Student: An arginine on one of the target's helices lies in the thick of the binding site. The target is the FAD assembly factor SdhE from Roseobacteraceae, and the binder is a nanobody.

Target sequence: MSESLEIRRKRLLMRSMRRGIREMDLMLGSYAGRVVPLMTERELDAYEDLLAENDRDLYQWAMCPAEAPPRFRRLIEEISNTFREHVTCF

Starting nanobody: QVQLVESGGGLVQPGGSLRLSCVDSRSTISRSILNWYRQAPGKERELVAALLTSTSARYADSVKGRFTISRDNAKNTVYLQMRDLKPEDTAVYYCNLFNVRRFEDSPWGQGTQVTVSS

The two are predicted to dock like this:
């Protein structure tokens, strides 16, 4: 049985909010709450792939988007720019 | 407490235009994710538009190409420009500000009614 789009969005919202690291929970949860309802299925595919990455990598990429894999860089940049005023790399 | 006041709604014919406004008395829109929601009778409130940064806006598929979210930081005002309105756009429209430094949503205002009918 395939998952409905509505159920998928709720599941991805929950995964965004329950990472176990306070800063990640706040940042991803806030971002997802305002973006996931507006994502196309293709965008949801990319976001779900991002959420499958481990929290240490996600945190590192949010702090330094240039280090994110190319497939995630635009998405990571959007998240980082929303919540951070400047980015530190290296 | 943040108090948002939505305005600009009204009765229009299909194909018409309206510009909704939302004023924030506490002047926090520059540090906020800006959203417009709508709620039709008997339905749940749904997100229609989001403005994450000055360069990134997103829209529900049902309104893409017809609605534009924007802000005026000097007036502490968020706008929703609606064009080519359809009967299915009939709803009460609400704005919401999410402060990204405080991680706080604004309380819901009373909203502004948009009715699209011939």
């Amino acid at each position: 049985m395939s998952e409905s789009l509505e159920i998928r969005r709720k599941r991805l919202l929950m995964r965004s909010m329950r990472r176990g690291i306070r800063e990640m929970d706040l940042m991803l949860g806030s971002y997802a709450g305002r973006v996931v309802p507006l994502m196309t299925e293709r965008e949801l595919d990319a976001y779900e792939d991002l959420l499958a990455e481990n929290d240490r990598d996600l945190y590192q990429w949010a702090m330094c988007p240039a280090e994110a894999p190319p497939r995630f860089r635009r998405l990571i940049e959007e998240i980082s720019n929303t919540f951070r005023e400047h980015v530190t790399c290296f | 407490q943040v108090q948002l006041v939505e305005s600009g709604g009204g009765l229009v014919q299909p194909g018409g235009s309206l510009r909704l406004s939302c004023v924030d008395s506490r002047s926090t829109i520059s540090r906020s994710i800006l959203n417009w929601y709508r709620q039709a009778p008997g339905k749940e409130r749904e997100l229609v538009a989001a403005l994450l940064t000055s360069t990134s806006a997103r829209y529900a598929d049902s309104v893409k190409g017809r609605f534009t979210i924007s802000r005026d930081n000097a007036k502490n005002t968020v706008y929703l420009q609606m064009r080519d309105l359809k009967p299915e756009d009939t709803a009460v429209y609400y704005c919401n500000l999410f402060n990204v430094r405080r991680f706080e949503d604004s309380p819901w205002g009373q909203g502004t009614q948009v009715t699209v009918s011939s």

What surrounds that arginine?

Tutor: Numbering each chain sequentially, it is the target's R34. Binder residues I33, L47 and F98 pack against it, and D105 forms a salt bridge with it. All structures and binding outcomes here are computed estimates, with nothing measured. Each round modifies the incumbent, the best design so far.

Student: We begin with L52H+F98E. In CDR2, L52 packs on the target's V35 and E78; in CDR3, F98 rests on its S30 and R34.

Tutor: The pair is predicted to be strongly deleterious, leaving no reliable pose. Glutamate might seem a natural partner for arginine, but replacing both hydrophobic side chains with polar ones probably costs too much packing.

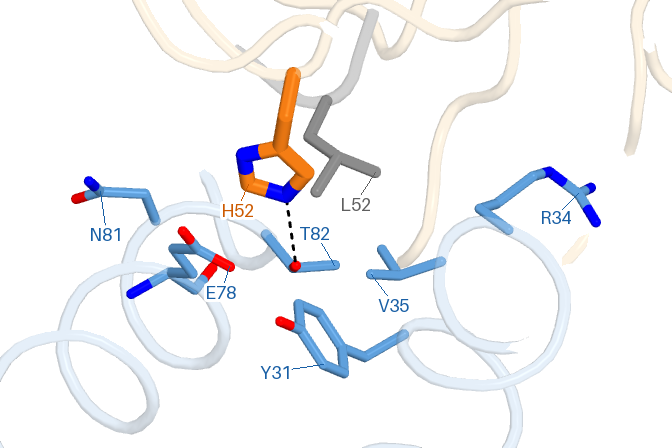
L52H near target V35, E78 and T82, with the old side chain gray, the new one orange and target residues blue. These views use one predicted model apiece and draw its polar contacts as dashes; only those that persist from model to model count as bonds in the text.

Student: What about N35W+R58M? N35, in CDR1, grazes the target's R34. R58, in CDR2, lies on its V35 and L38 and forms salt bridges with E43 and E78.

Tutor: It comes out far behind in the prediction, without a credible placement. Tryptophan may crowd R34, and methionine cannot form those salt bridges; either could matter.

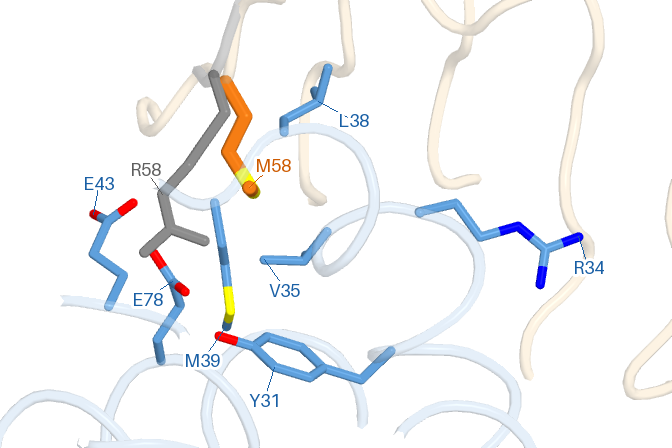
R58M overlaid on the earlier pose, near target V35, L38, E43 and E78.

Student: F103I changes a CDR3 ring that packs on the target's L26 and F83.

Tutor: Predicted affinity is lower. Isoleucine keeps L26 but loses F83, and the pose shifts: binder I33, L52 and T53 find new contacts, while R101 loses its salt bridge to target E85. The broader ring probably covers this hydrophobic patch better.

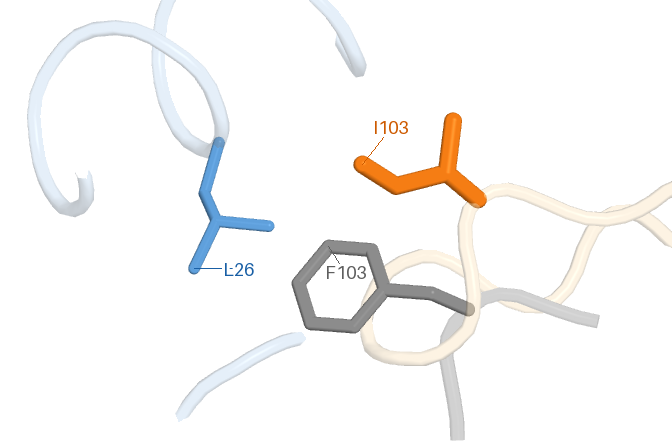
F103I beside target L26, with the old binder overlaid on the new pose.

Student: And R58Y+D105E? R58 pairs with the target's E43 and E78, and D105, in CDR3, with its R34.

Tutor: The modelled interface deteriorates severely, and no trustworthy pose remains. Glutamate preserves the charge but may reach too far, or tyrosine may fit poorly.

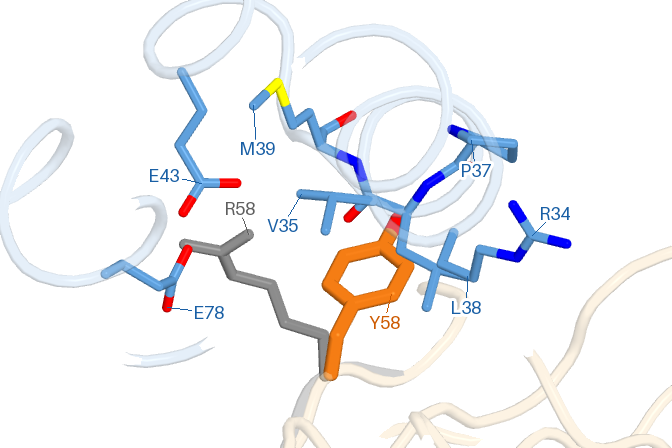
R58Y overlaid on the earlier pose, near target V35, L38, E43 and E78.

Student: R31E+F103S replaces a CDR1 arginine that brushes the target's E85, plus the ring on L26 and F83.

Tutor: Predicted affinity falls steeply, with the binder's placement uncertain. Serine presumably leaves the hydrophobic patch uncovered, and the new glutamate may be repelled by E85.

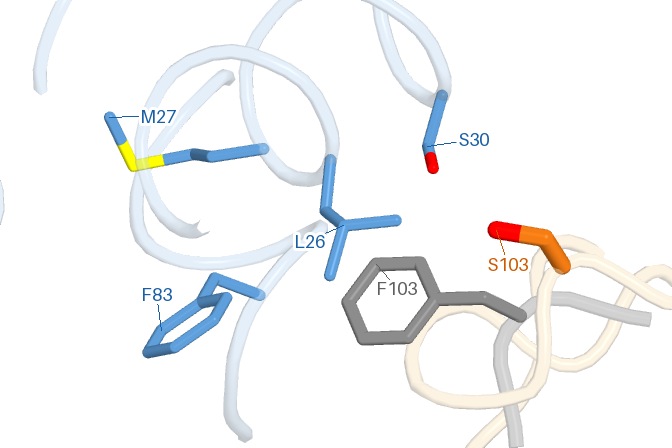
F103S near target L26, M27, S30 and F83.

Student: How does R58V+F98W fare? R58 has its salt bridges and packing on target V35 and L38, while F98 touches S30 and R34.

Tutor: It comes out ahead in the prediction and becomes the incumbent. V58 retains only L38, but W98 spreads across the target's M17, S30, G33 and R34. The pose shifts: binder Y37 now hydrogen-bonds to R34, A50 packs on it, and I33 trades target T82 for H86. Binder L47 and L52 release P37 and E78, respectively. The larger ring plausibly suits the space over glycine, though neither swap can take sole credit. Evidently this combination can do without the R58 salt bridges.

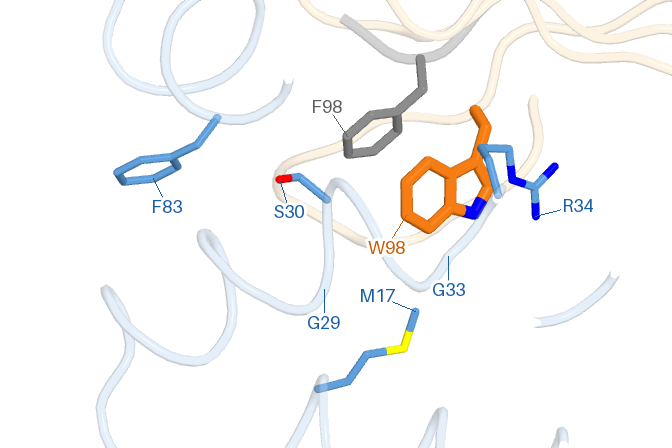
F98W among target M17, S30, G33 and R34.

Student: Now S54T+R101P. In CDR2, S54 hydrogen-bonds to target E85 through backbone and side chain. In CDR3, R101 packs on target L26 and bonds to the V87 backbone, though it sits near the like-charged R22.

Tutor: This is predicted to be highly deleterious. The binder adopts a different pose, with T54 on target E67 and P101 making no lasting contact. Proline removes the repulsion, but also the hydrogen bond, and may distort the loop. Threonine's share is unclear.

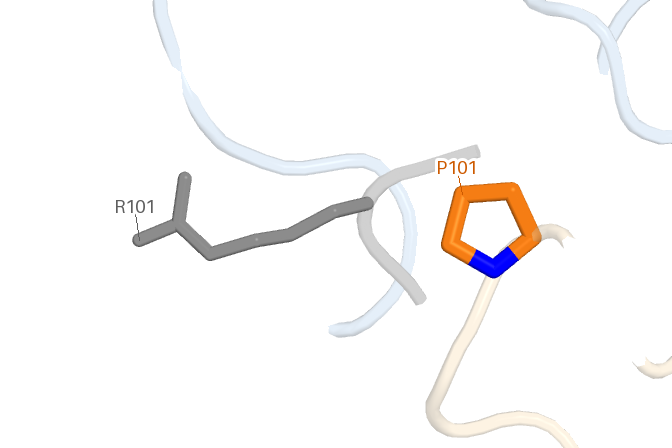
R101P, with the old binder overlaid on the new pose.

Student: N35Q lengthens the amide that just reaches the target's R34.

Tutor: The variant finishes far behind in the prediction, with no dependable pose. A single extra methylene is enough, suggesting that space beside R34 is tight.

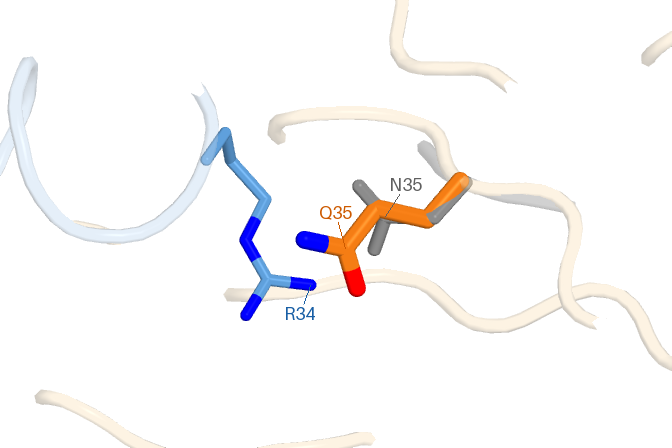
N35Q overlaid on the earlier pose, beside target R34.

Student: S32G alters a CDR1 residue in marginal contact with the target's H86.

Tutor: Predicted affinity is higher, so G32 joins the incumbent. Its contact with H86 is just as faint, leaving the gain unexplained. Glycine might let the loop settle more comfortably.

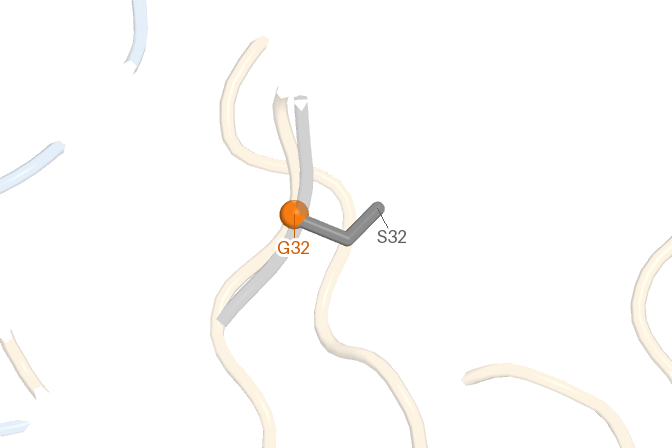
S32G in the binder's CDR1.

Student: What of V100L? That CDR3 valine packs on the target's S30 and H86.

Tutor: The modelled interface deteriorates sharply. Leucine keeps both partners, but binder L52 loses target Y31 and T82, and T53 also loses T82. The longer side chain may prop CDR2 away from the surface.

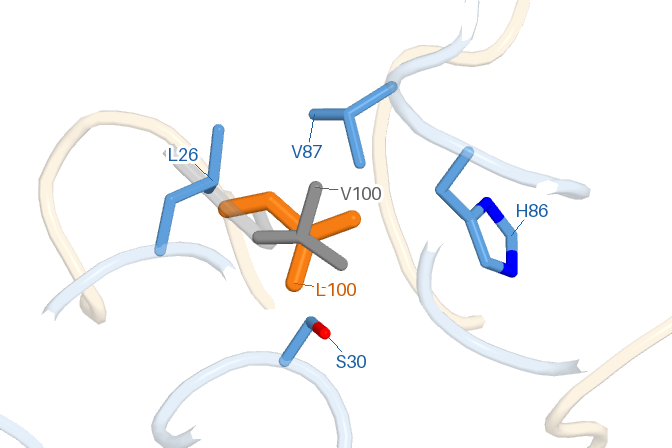
V100L near target L26, S30, H86 and V87.

Student: Consider A50V+R102L. A50, in CDR2, touches the target's R34; R102, in CDR3, has no consistent target contact.

Tutor: Together they are predicted to be beneficial, and both carry forward. V50 stays on R34, and binder N35 now packs there too, while L102 remains unengaged. Valine may fill a small gap, though an indirect effect of L102 is also possible.

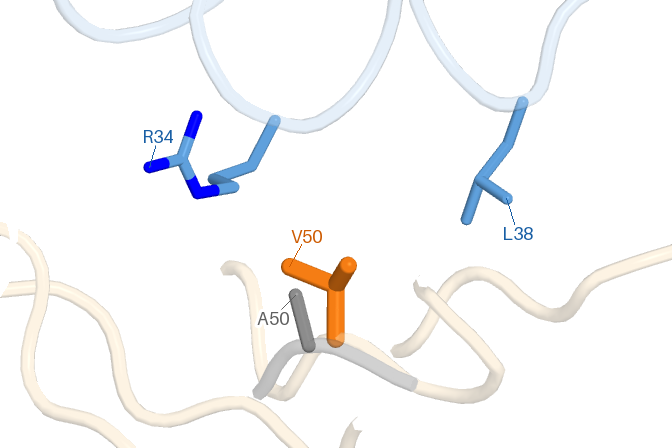
A50V beside target R34 and L38.

Student: Then L52V+W98H. L52 packs on the target's Y31, V35 and T82, with a backbone hydrogen bond to H86. W98 covers M17, S30, G33 and R34.

Tutor: Predicted affinity is much lower. V52 touches only Y31 and E78. H98 hydrogen-bonds to S30 and R34 but gives up M17 and G33, and binder N35 and Y37 lose R34. The new hydrogen bonds apparently cannot repay the lost packing.

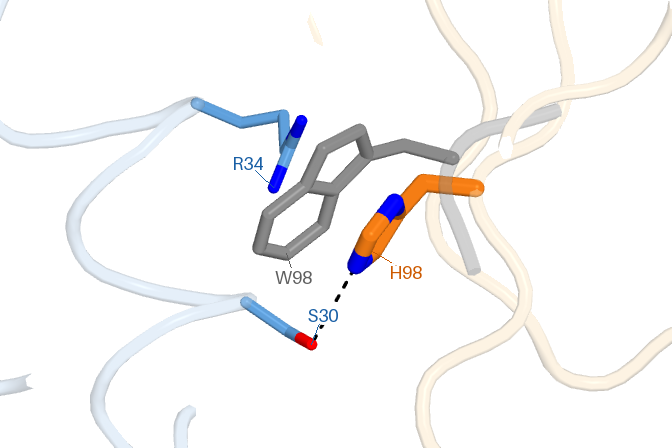
W98H beside target S30 and R34, with the old binder overlaid on the new pose.

Student: V50L enlarges the valine resting on the target's R34.

Tutor: The prediction puts it far behind. Leucine reaches target L38 as well as R34, but binder T53 loses target T82. It probably overfills a space that accommodates alanine or valine, so an added contact need not mean a better fit.

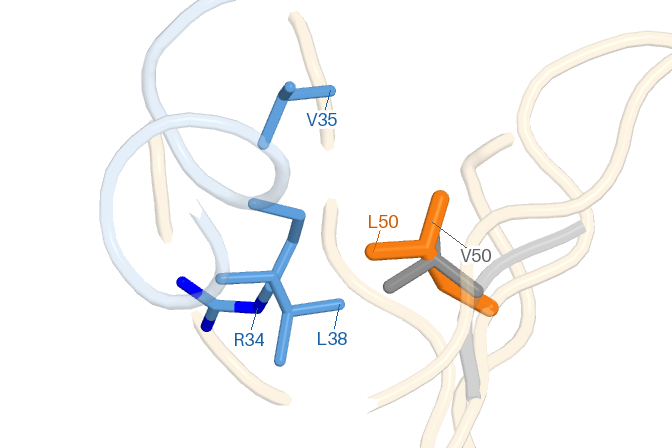
V50L near target R34, V35 and L38.

Student: N35G removes the side chain that now packs on the target's R34.

Tutor: That is predicted to be deleterious. Glycine makes no stable contact, and binder T53 loses target T82, although L47 gains P37. With glutamine also unfavorable, asparagine seems well sized for this spot.

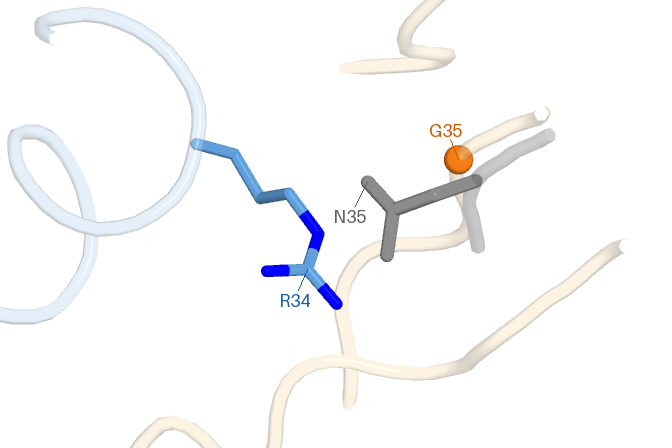
N35G beside target R34.

Student: How about L52K+T53H in CDR2? L52 sits on target Y31, V35 and T82, and T53 on N81, T82 and E85.

Tutor: Predicted affinity drops heavily, and no convincing pose emerges. Lysine would put a charge into largely nonpolar packing, while histidine may be too bulky against the helix.

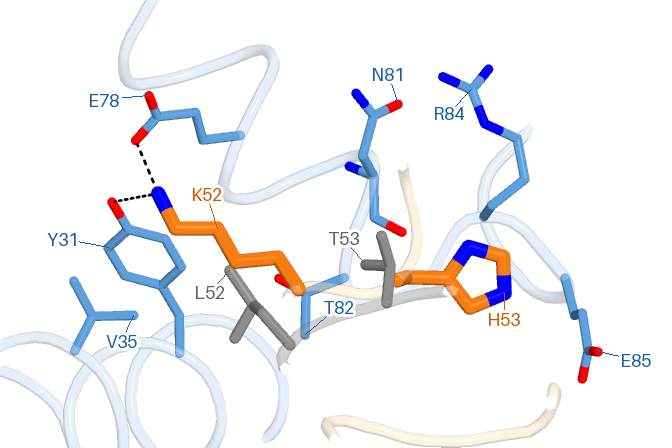
L52K+T53H near target Y31, V35, N81, T82 and E85.

Student: I33R+Y59F changes the CDR1 isoleucine on the target's H86 and a CDR2 tyrosine that skims its L38.

Tutor: The pair trails badly in the prediction and lacks a reliable pose. A long positive side chain near target R34 is the likelier cause, but the lost tyrosine hydroxyl is not tested separately.

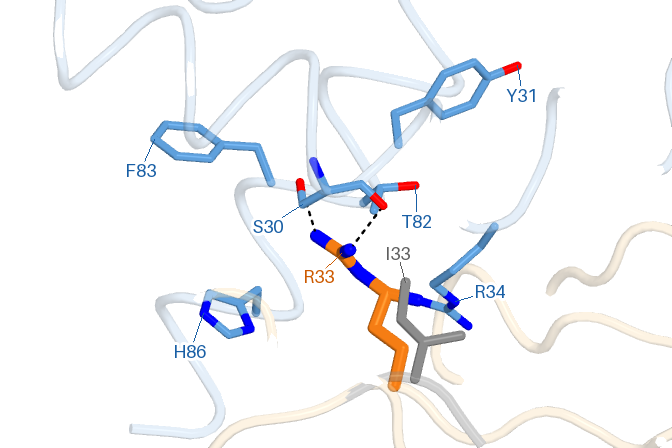
I33R near target Y31, R34, T82 and H86.

Student: And I33Y+W98T? I33 leans on the target's H86, and W98 spans M17, S30, G33 and R34.

Tutor: The modelled interface deteriorates greatly, with no well-defined placement. Tyrosine could crowd its site, and threonine is probably too small to replace the tryptophan's flat surface.

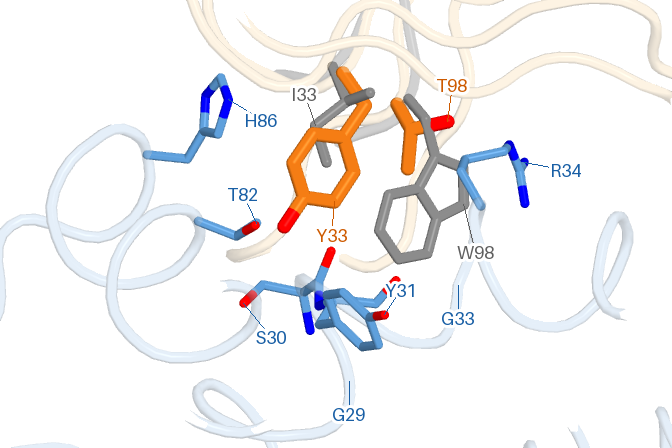
I33Y+W98T overlaid on the earlier pose, near target S30, G33, R34 and H86.

Student: Take R31S+V100Y. R31 now has no persistent target contact, and V100 packs on the target's S30 and H86.

Tutor: It is predicted to be strongly deleterious. S31 grazes target F90. Y100 keeps valine's partners and adds V87 and a hydrogen bond to the H86 backbone, but binder F103 loses target L26. As with leucine, extra bulk here may displace other contacts, although R31S could contribute.

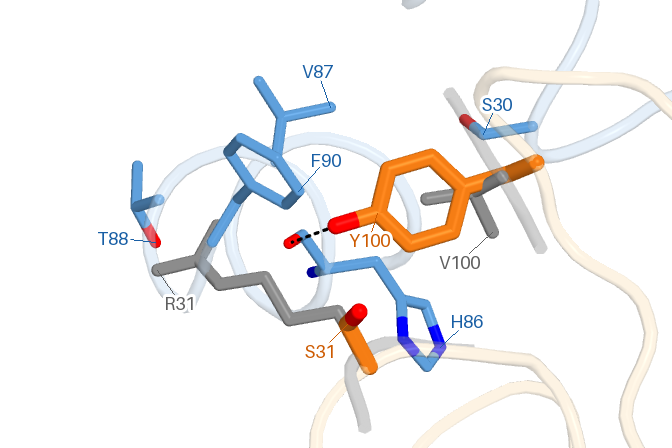
V100Y+R31S near target S30, H86, V87 and F90.

Student: Which design stands highest overall?

Tutor: The incumbent carrying S32G+A50V+R58V+F98W+R102L. Its predicted affinity is far higher than the starting design's, and its interface is modelled with confidence.

Final sequence: QVQLVESGGGLVQPGGSLRLSCVDSRSTISRGILNWYRQAPGKERELVAVLLTSTSAVYADSVKGRFTISRDNAKNTVYLQMRDLKPEDTAVYYCNLWNVRLFEDSPWGQGTQVTVSS

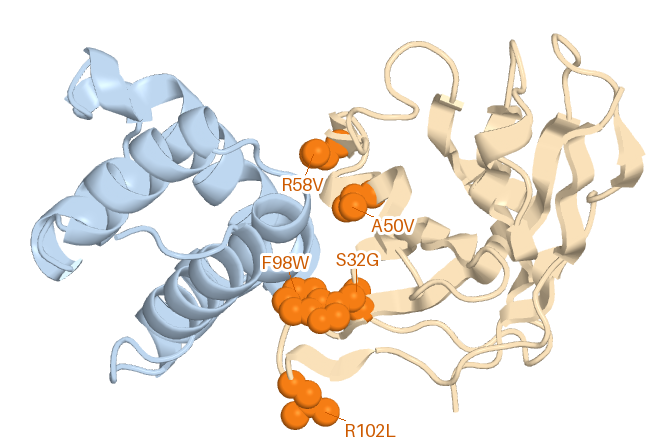
The final complex, with the target pale blue, the binder pale orange and the changed side chains as orange spheres.

Student: So what does this target want from a binder?

Tutor: The predictions favor a close-fitting enclosure for its R34: packing from binder N35, L47, V50 and W98, a hydrogen bond from framework Y37, and a salt bridge from D105. Broad aromatic rings suit position 98, over target M17, S30 and G33, and position 103, over M17, L26 and G29.

Around the target's H86, they favor the modest hydrophobic side chains of binder I33 and V100, with glycine at 32. In CDR2, L52 covers target Y31, V35 and T82, V58 meets L38, and the small polar T53 and S54 engage E85. In CDR3, R101 bonds to the target's V87 backbone. Several of these preferences rest only on paired swaps or on contacts in the model.

The predictions argue against growing beyond asparagine at binder position 35 or valine at 50 and 100, and against removing the side chain at 35 or the ring at 103. Less certainly, they discourage charges at 33, 52 and 98, and proline at 101.